Scientist: The surface this antibody Fv covers on its target, an Rv3235 family protein from Nocardiaceae, is mostly strands, mixing hydrophobic side chains with arginines, with a helical stretch alongside.

The target sequence is: MTPGERQASDDAQRGAEHALRLILEVLDRRRATARLGGLFTPTVVESLKTLVNSQPPGQSLGTASLRRVHVSRCAKNSAEVFGTYARGPRIFAVAARLEYRKTARHSGWTVTSVRIR

The starting antibody is: VH: QVQLEQSGAEVKKPGSSVKVSCKASGPTFERAAISWVRQAPGQGLEWMGRIMVIFDFTNYAQKFQGRVTFTADKSTATSYMELRSLKSEDTAVYYCARGIDEFGKGGFDVWGLGTTVTVSS VL: DIVMTQSPLSLPVIPGEPASISCRSSQSVVYSDGNNYLDWYLQKPGQSPQLLIYLVSNRASGVPDRFSGSGSGTDFTLTISRVEAEDVGVYYCLQTVQPSSATFGGGTKLEIK

This is the structural model for those sequences.
Amino acid sequence: MTPGERQASDDAQRGAEHALRLILEVLDRRRATARLGGLFTPTVVESLKTLVNSQPPGQSLGTASLRRVHVSRCAKNSAEVFGTYARGPRIFAVAARLEYRKTARHSGWTVTSVRIR
Amino acid sequence: QVQLEQSGAEVKKPGSSVKVSCKASGPTFERAAISWVRQAPGQGLEWMGRIMVIFDFTNYAQKFQGRVTFTADKSTATSYMELRSLKSEDTAVYYCARGIDEFGKGGFDVWGLGTTVTVSS
Amino acid sequence: DIVMTQSPLSLPVIPGEPASISCRSSQSVVYSDGNNYLDWYLQKPGQSPQLLIYLVSNRASGVPDRFSGSGSGTDFTLTISRVEAEDVGVYYCLQTVQPSSATFGGGTKLEIK
């Protein structure tokens, strides 16, 4: 990998880690969905609201702590992101799809789907 | 001590499909990444793809895209590989292998014994 | 896909002597976490492959310390300090750095001669 390609790969990994951390903060009621800005599509925001209201898996075990993140790229403007997180002694999974989008209000990577396991 | 038990040998006709099973012993299947690797007679190892069970997500090598499907059944701790539209060059031993991590990166530390699939007229 | 090139293709050795096998990748196998995702496997005659080394230099459980791995980026070496008869088989390197793919090298057959 060239230095420029390594920098881009490192940036994608850090961006994915940021997105997943925000999702976990929302699920733990440490961040309101209104504070997600344009980083998440309205569909994802509604999905997160539903999960918070129906109690995320293992919520009684404690606060979610992000462990490992794996970024996969499916196409030029999209990435599949996979993370594991811990609540107490148990390990859980989160997956997200990121797409690069340009809109009148936002230009950049946006979370377009989330799946919690 | 995790083991991977694969289904028995198969003889198939061209154009048919085969589905090979890979049953994991032990309690950690739901967090496994299972890779499928084949080896034609006298040839090297060929990675076909993986399934990250906890994410229900698959990657297929480009050569097999559209012809292969991986699935997993958490209740039976069993992964499956289905290869369709079989040709004689698909004659090979098919292995399943478990990765050290949930992503299938670094180290396939447990391997099945392999399933011989023979495709002939 | 990243191409993995092994050399030599065939390696006859005398028991008790050292052996080295080379693996070269067409692109860096370094992931954003700083690790080189390069493994070594041995397939003994009539057997399934077995993991020898992962992440360049970590020996898998039960692997004798006469096996060692080294290298970084695109050039990697598996070294056997003193070859024994049970080391006969085909050795494969594997990269798992790519997001949606993995690639084996073509193999190196180690024989006693």
């Amino acid at each position: 990998m060239t230095p420029g390609e390594r920098q881009a790969s490192d940036d994608a990994q850090r961006g994915a880690e940021h997105a997943l951390r925000l999702i976990l903060e929302v699920l733990d009621r440490r961040r309101a969905t209104a504070r997600l800005g344009g980083l998440f599509t309205p569909t994802v925001v509604e999905s997160l609201k539903t999960l918070v209201n129906s109690q995320p898996p293992g919520q009684s075990l404690g606060t979610a702590s992000l462990r490992r993140v794996h970024v996969s790229r499916c196409a030029k403007n999209s990435a599949e992101v996979f993370g594991t997180y811990a609540r107490g002694p148990r390990i859980f999974a989160v997956a997200a799809r990121l797409e690069y989008r340009k809109t009148a209000r936002h230009s950049g990577w946006t979370v377009t789907s989330v799946r919690i396991r | 001590q995790v083991q991977l038990e694969q289904s028995g040998a198969e003889v198939k006709k061209p154009g048919s499909s085969v589905k090979v099973s890979c049953k994991a012993s032990g309690p950690t299947f739901e967090r496994a990444a299972i890779s499928w690797v084949r080896q034609a007679p006298g040839q090297g190892l060929e990675w076909m793809g993986r399934i990250m069970v906890i994410f229900d997500f698959t990657n297929y090598a480009q050569k097999f895209q559209g012809r292969v499907t991986f699935t997993a059944d958490k209740s039976t701790a069993t992964s499956y590989m289905e290869l369709r539209s079989l040709k004689s060059e698909d004659t090979a031993v098919y292995y399943c292998a478990r990765g050290i991590d949930e992503f299938g990166k670094g180290g396939f530390d447990v391997w099945g014994l392999g399933t011989t699939v023979t495709v002939s007229s | 896909d990243i191409v993995m090139t092994q050399s030599p293709l065939s390696l006859p050795v005398i028991p008790g002597e050292p052996a080295s096998i080379s693996c070269r990748s067409s692109q860096s196998v370094v992931y954003s976490d700083g690790n080189n995702y390069l493994d070594w496997y041995l397939q003994k005659p009539g057997q399934s492959p077995q993991l020898l080394i992962y992440l360049v230099s970590n020996r898998a459980s039960g692997v004798p310390d006469r096996f060692s791995g080294s290298g970084s980026g695109t050039d990697f070496t598996l070294t056997i300090s003193r070859v024994e008869a049970e080391d006969v088989g085909v050795y494969y390197c594997l990269q798992t750095v790519q997001p949606s793919s993995a690639t084996f090298g073509g193999g190196t057959k180690l024989e006693i001669k």

Colleague: The structures and changes in binding are all computed predictions rather than observations. Numbering runs sequentially along each chain. Antibody residues carry VH or VL, and the rest are the target's. Each trial starts from the best design so far, the parent sequence.

Scientist: What happens with phenylalanine in place of VL Tyr31, which hydrogen-bonds to the target's Gln13?

Colleague: Predicted affinity falls, so tyrosine stays. Phenylalanine only grazes His70 and Val71, and the missing hydroxyl probably costs the bond to Gln13.

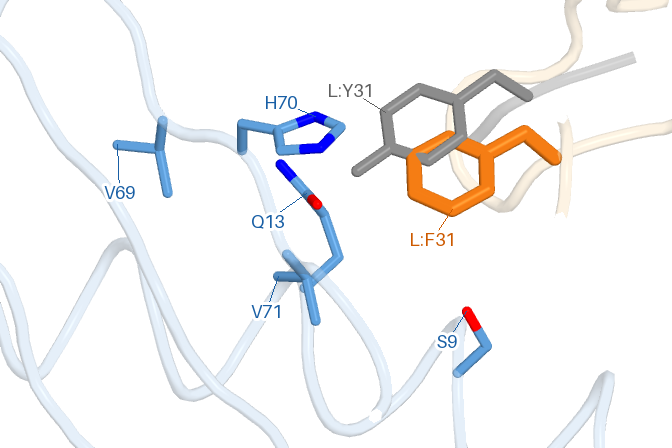
Phenylalanine (orange) in place of VL Tyr31 (gray), with target Gln13, His70 and Val71 (blue). Throughout, dashed lines are the polar contacts of just the one model drawn; the discussion ignores those that don't recur across predictions.

Scientist: And histidine in place of VL Tyr37, which just brushes Arg68?

Colleague: That is predicted to bind worse. Histidine makes no lasting target contact, perhaps because its smaller ring falls short of the arginine.

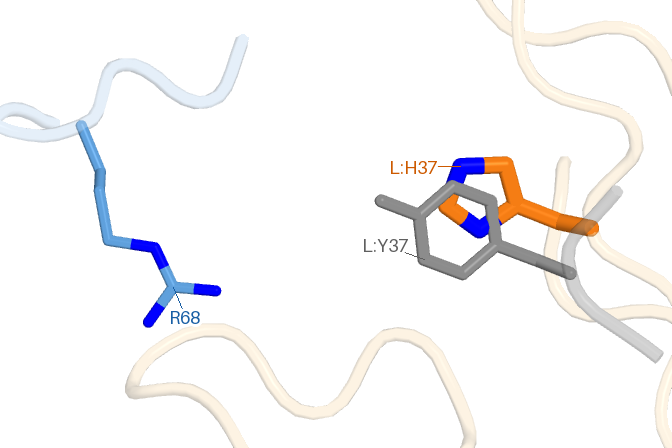
Histidine in place of VL Tyr37, with target Arg68.

Scientist: Take isoleucine in place of VH Phe55 and asparagine in place of VH Asp101. The phenylalanine lies against Phe82, Gly83 and Ala93, its backbone bonding to Arg115, while the aspartate forms a salt bridge with Arg68.

Colleague: Predicted affinity falls sharply, and no reliable bound structure emerges. Losing the ring, the charge or both could be responsible.

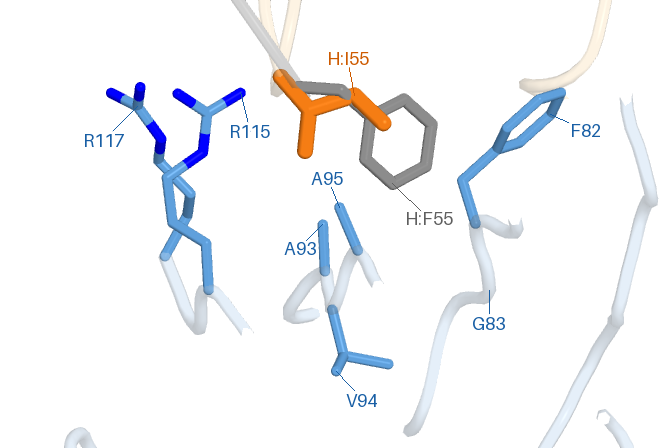
Isoleucine in place of VH Phe55, with target Phe82, Gly83, Ala93 and Arg115.

Scientist: What about aspartate in place of VH Glu102, which pairs with Arg67 and touches Thr84?

Colleague: Predicted affinity rises, and this becomes the parent sequence. Aspartate loses the salt bridge and only skims Arg68 and Thr84, so its own contacts don't explain the gain. The shorter side chain may let other residues resettle: VH Phe55 trades Gly83 for Val94 and Ala95, and VH Ile54 trades Ala93 for Arg117.

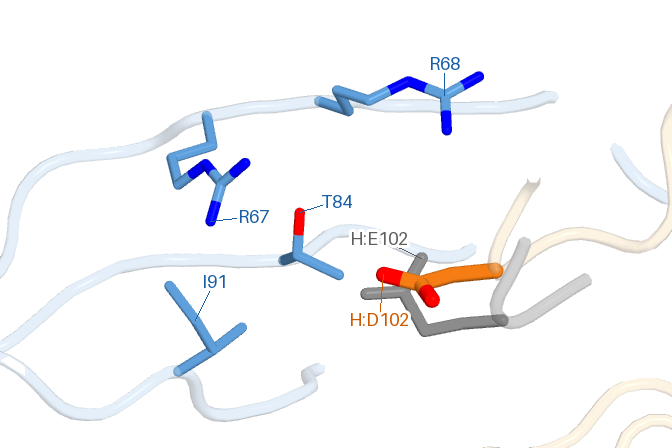
Aspartate in place of VH Glu102, with target Arg67, Arg68 and Thr84.

Scientist: Now aspartate in place of VH Lys105, which rests on His70, and leucine in place of VL Val30, whose backbone bonds to Arg6?

Colleague: The pair is predicted to bind far better, and both join the parent sequence. The antibody shifts on the target. VH Asp105 forms a salt bridge with Arg68 and a hydrogen bond with His70, VH Glu30 pairs with Arg117, and VL Leu30 has no stable contact. An acid plausibly suits this arginine-rich area better than lysine, though the trial doesn't separate the replacements.

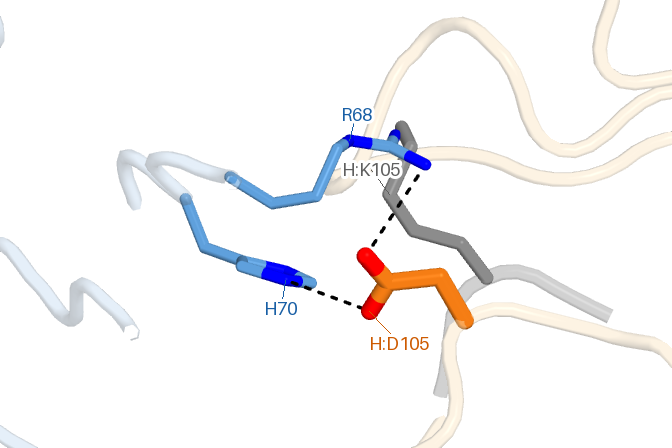
Aspartate in place of VH Lys105, with target Arg68 and His70, the earlier antibody overlaid on the new pose.

Scientist: How does glutamate fare in place of VL Gln27, which hardly reaches Arg6?

Colleague: Predicted affinity is about the same, so glutamine stays. A salt bridge to Arg6 forms, but may only repay the cost of drawing both charges away from water.

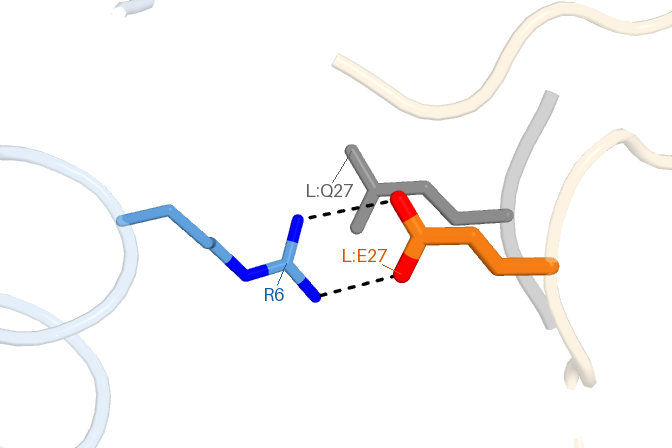
Glutamate in place of VL Gln27, with target Arg6.

Scientist: Consider glycine in place of VH Glu30, the partner of Arg117, and asparagine in place of VH Phe57, which covers His70 to Ser72 and Glu80 to Phe82.

Colleague: That is predicted to bind much worse. Glycine loses the salt bridge, and asparagine bonds to Ser72 but packs only against Phe82. New hydrogen bonds apparently cannot cover the combined losses.

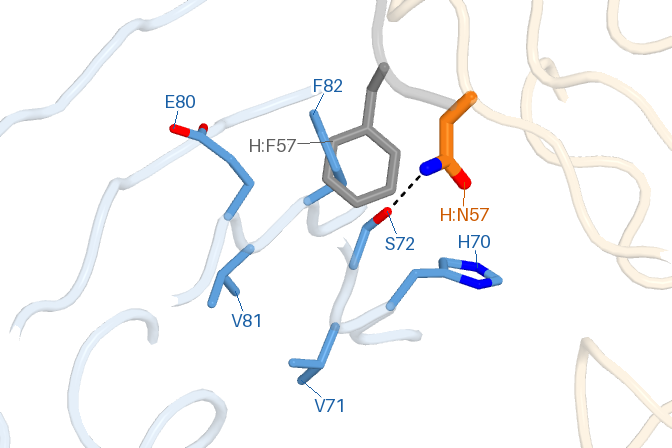
Asparagine in place of VH Phe57, with target His70, Ser72, Glu80 and Phe82.

Scientist: What of valine in place of VH Phe55 and leucine in place of VL Ser100? The ring contacts Phe82, Ala93 to Ala95, Arg115 and Arg117, and the serine bonds to Val71's backbone.

Colleague: Predicted affinity falls steeply, and the antibody's placement becomes uncertain. Valine may be too small, and leucine has no hydroxyl, but their shares are unknown.

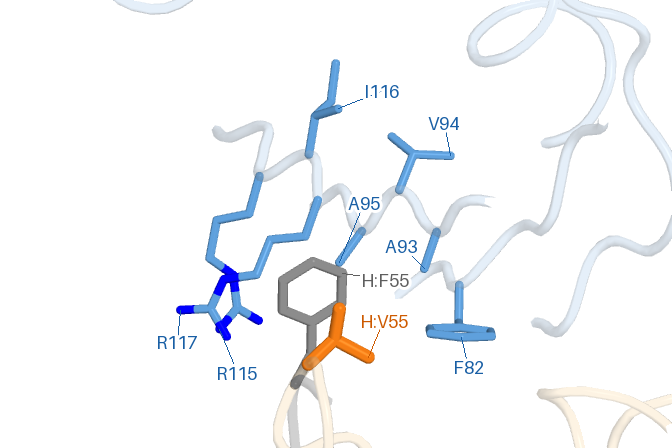
Valine in place of VH Phe55, overlaid on the earlier pose, with target Phe82, Ala93 and Arg117.

Scientist: And tyrosine in place of VH Phe103, which sits against Phe82, Thr84 and Ile91 to Ala93?

Colleague: Predicted affinity holds roughly level, and the parent sequence stands. Tyrosine keeps those contacts, suggesting room for a hydroxyl, although VH Arg31 loses its bond to Ile91's backbone.

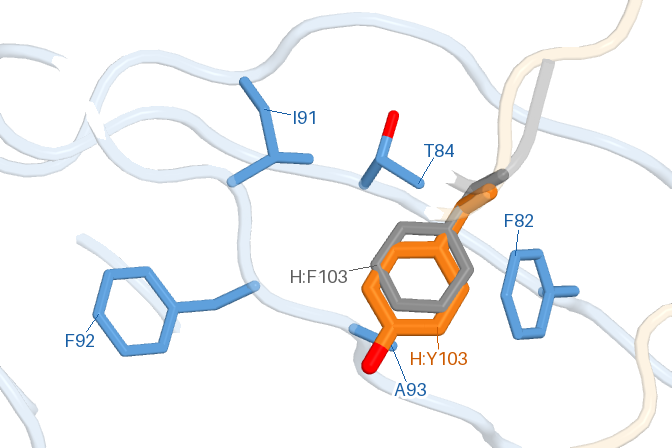
Tyrosine in place of VH Phe103, with target Phe82, Thr84 and Ile91.

Scientist: Then leucine in place of that same VH Phe103, with glutamine in place of VL Tyr37, which now leans on Arg68?

Colleague: Together they are predicted to bind far worse. Leucine loses Phe82 but keeps the other contacts, and glutamine still meets Arg68. Either ring may supply a broad face that its replacement lacks.

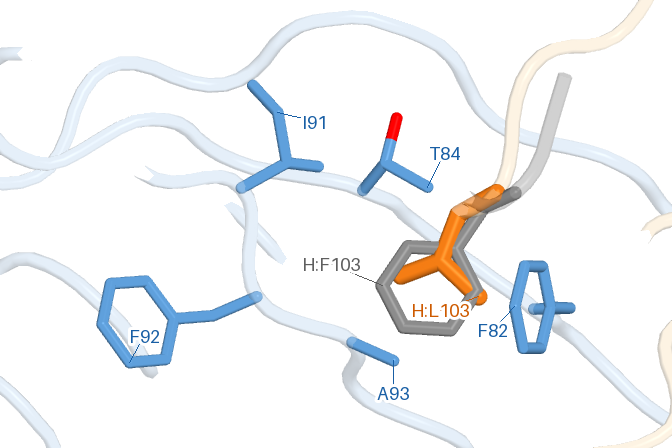
Leucine in place of VH Phe103, with target Phe82, Thr84 and Ile91.

Scientist: Suppose tyrosine in place of VH Phe103 comes with alanine in place of VL Pro99. The proline touches Val69 and His70, and its backbone bonds to His70.

Colleague: Predicted affinity falls. Tyrosine behaves as before, while alanine still touches His70 but loses Val69 and the hydrogen bond. Since tyrosine alone changes little, alanine is the likely cause, perhaps by loosening the loop.

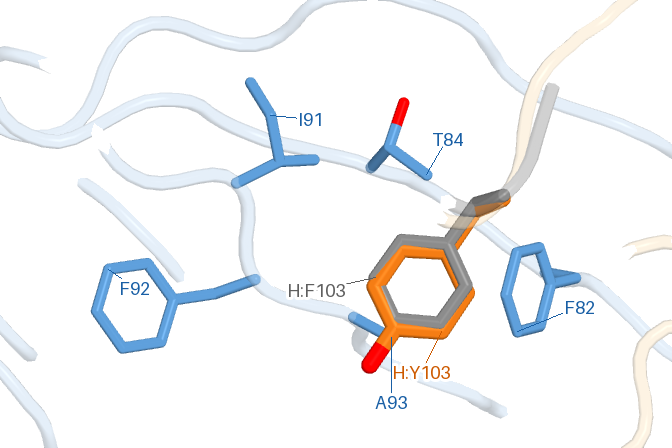
Tyrosine in place of VH Phe103, with target Phe82, Phe92 and Ala93.

Scientist: What about glutamate in place of VH Asp102, now without a stable contact, and lysine in place of VH Asp105, which engages Arg68 and His70?

Colleague: Predicted affinity falls a long way. Glutamate touches Thr84, lysine merely rests on His70, and the antibody shifts, separating VH Glu30 from Arg117. VL Leu30 is still present, so the earlier gains probably depend on one or both aspartates.

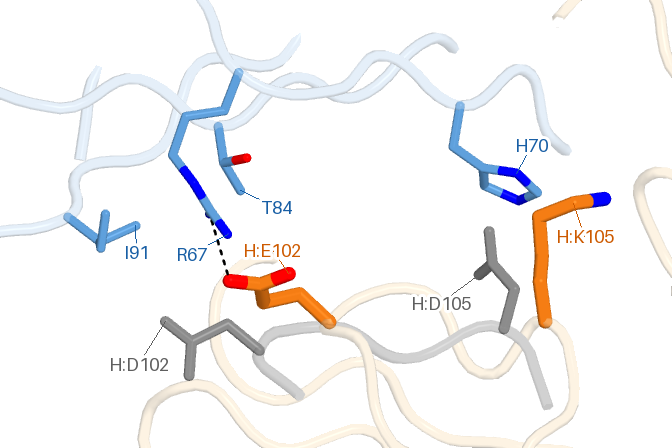
Glutamate in place of VH Asp102 and lysine in place of VH Asp105, with target Arg67, His70 and Thr84, the earlier antibody overlaid on the new pose.

Scientist: Take lysine in place of VH Arg31, which bonds to Ile91's backbone near the similarly charged Arg90, and glutamate in place of VH Phe103, on its patch around Phe82.

Colleague: This is predicted to bind much worse. Lysine makes no lasting contact. Glutamate pairs with Arg67 and bonds to Thr84, but leaves the hydrophobic residues. The polar gains seem too small to offset the lost packing and backbone bond.

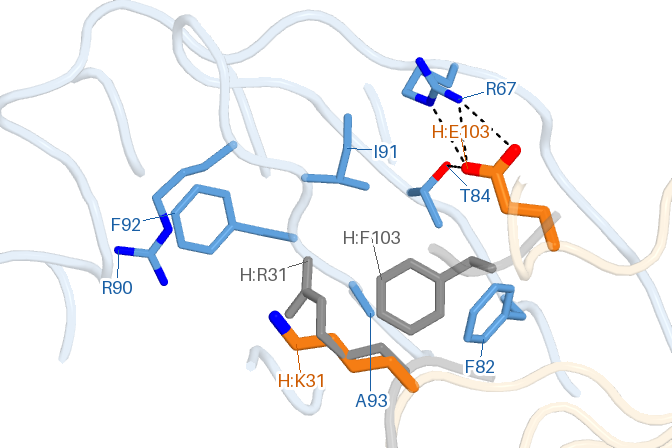
Lysine in place of VH Arg31 and glutamate in place of VH Phe103, with target Arg67, Phe82, Thr84 and Ile91.

Scientist: And aspartate in place of VH Phe57, which spans the His70 and Phe82 strands, with tyrosine in place of VH Asp105, the partner of Arg68?

Colleague: There is a large fall in predicted affinity. Aspartate bonds to His70 and Ser72 and pairs with Arg73, but packs only against Phe82. Tyrosine contacts Arg68 and His70 without a salt bridge. Reduced packing and lost charge pairing may both contribute.

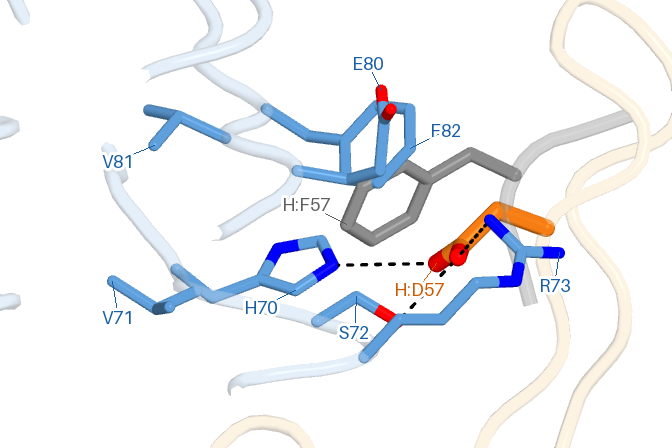
Aspartate in place of VH Phe57, with target His70, Ser72, Arg73 and Phe82.

Scientist: How about tyrosine in place of VH Arg31, bonded to Ile91, and isoleucine in place of VH Phe55, set among Phe82, Ala93 and their neighbours?

Colleague: The variant is predicted to bind far worse, with no dependable pose to interpret. Every trial removing VH Phe55 ends this way, which suggests its ring matters, although each includes another replacement.

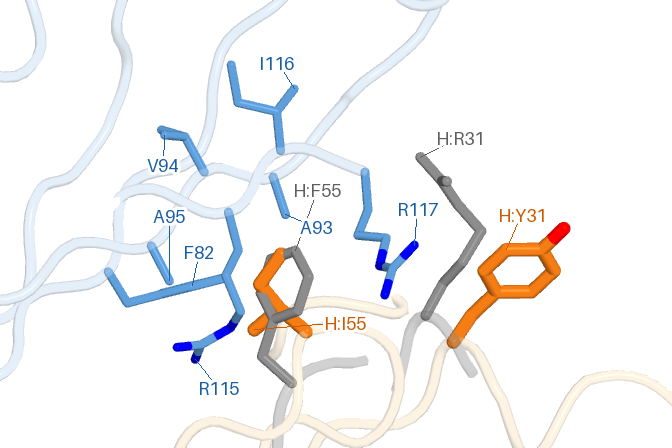
Tyrosine in place of VH Arg31 and isoleucine in place of VH Phe55, with target Phe82, Ala93 and Arg117.

Scientist: What happens with methionine in place of VH Phe108, which has no stable target contact, and asparagine in place of VL Thr96, whose backbone bonds to Arg68?

Colleague: Predicted affinity rises, and both are kept. Their own contacts are unchanged and don't explain it. Elsewhere, VH Asp105 gains a salt bridge with Arg67 while losing its bond to His70, and VL Tyr31 bonds to Glu17, so the loops may settle differently.

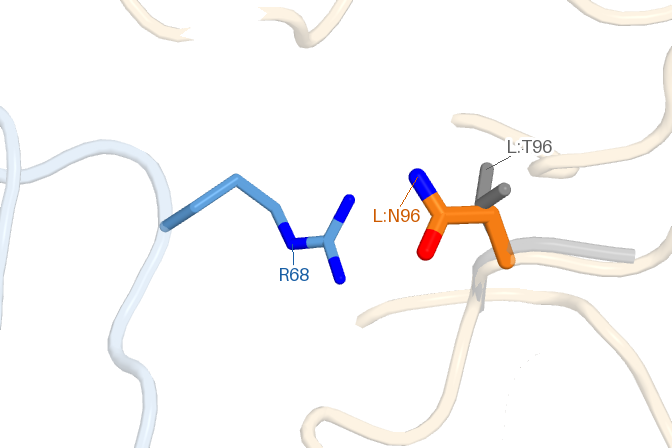
Asparagine in place of VL Thr96, with target Arg68.

Scientist: Which design comes out best overall?

Colleague: The one carrying VH Asp102, VH Asp105, VH Met108, VL Leu30 and VL Asn96, which is predicted to bind far better than the start.

Its sequence is: VH: QVQLEQSGAEVKKPGSSVKVSCKASGPTFERAAISWVRQAPGQGLEWMGRIMVIFDFTNYAQKFQGRVTFTADKSTATSYMELRSLKSEDTAVYYCARGIDDFGDGGMDVWGLGTTVTVSS VL: DIVMTQSPLSLPVIPGEPASISCRSSQSVLYSDGNNYLDWYLQKPGQSPQLLIYLVSNRASGVPDRFSGSGSGTDFTLTISRVEAEDVGVYYCLQNVQPSSATFGGGTKLEIK

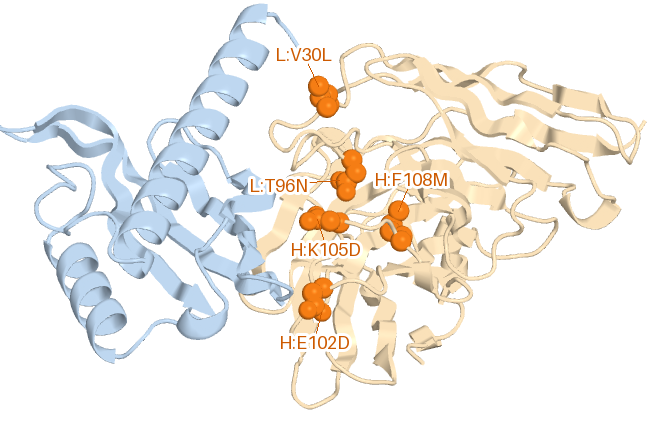
The final complex, with the target pale blue, the antibody pale orange and side chains that differ from the start as orange spheres.

Scientist: So what does this target want from a binder?

Colleague: The predictions favor aromatic rings around the target's Phe82, supplied by VH Phe55, VH Phe57 and VH Phe103, where tyrosine also fits. They favor short acids at VH positions 102 and 105, near Arg67 and Arg68, and the best model pairs VH Glu30 with Arg117. They also favor keeping the hydroxyl of VL Tyr31 toward Gln13, the ring of VL Tyr37 against Arg68, and VL Pro99 against His70.

They argue against lysine at VH position 105 and against smaller aliphatic or polar side chains replacing the central rings, though that evidence comes from paired replacements. An extra salt bridge is not enough to raise predicted affinity, especially when it comes at the expense of broad packing.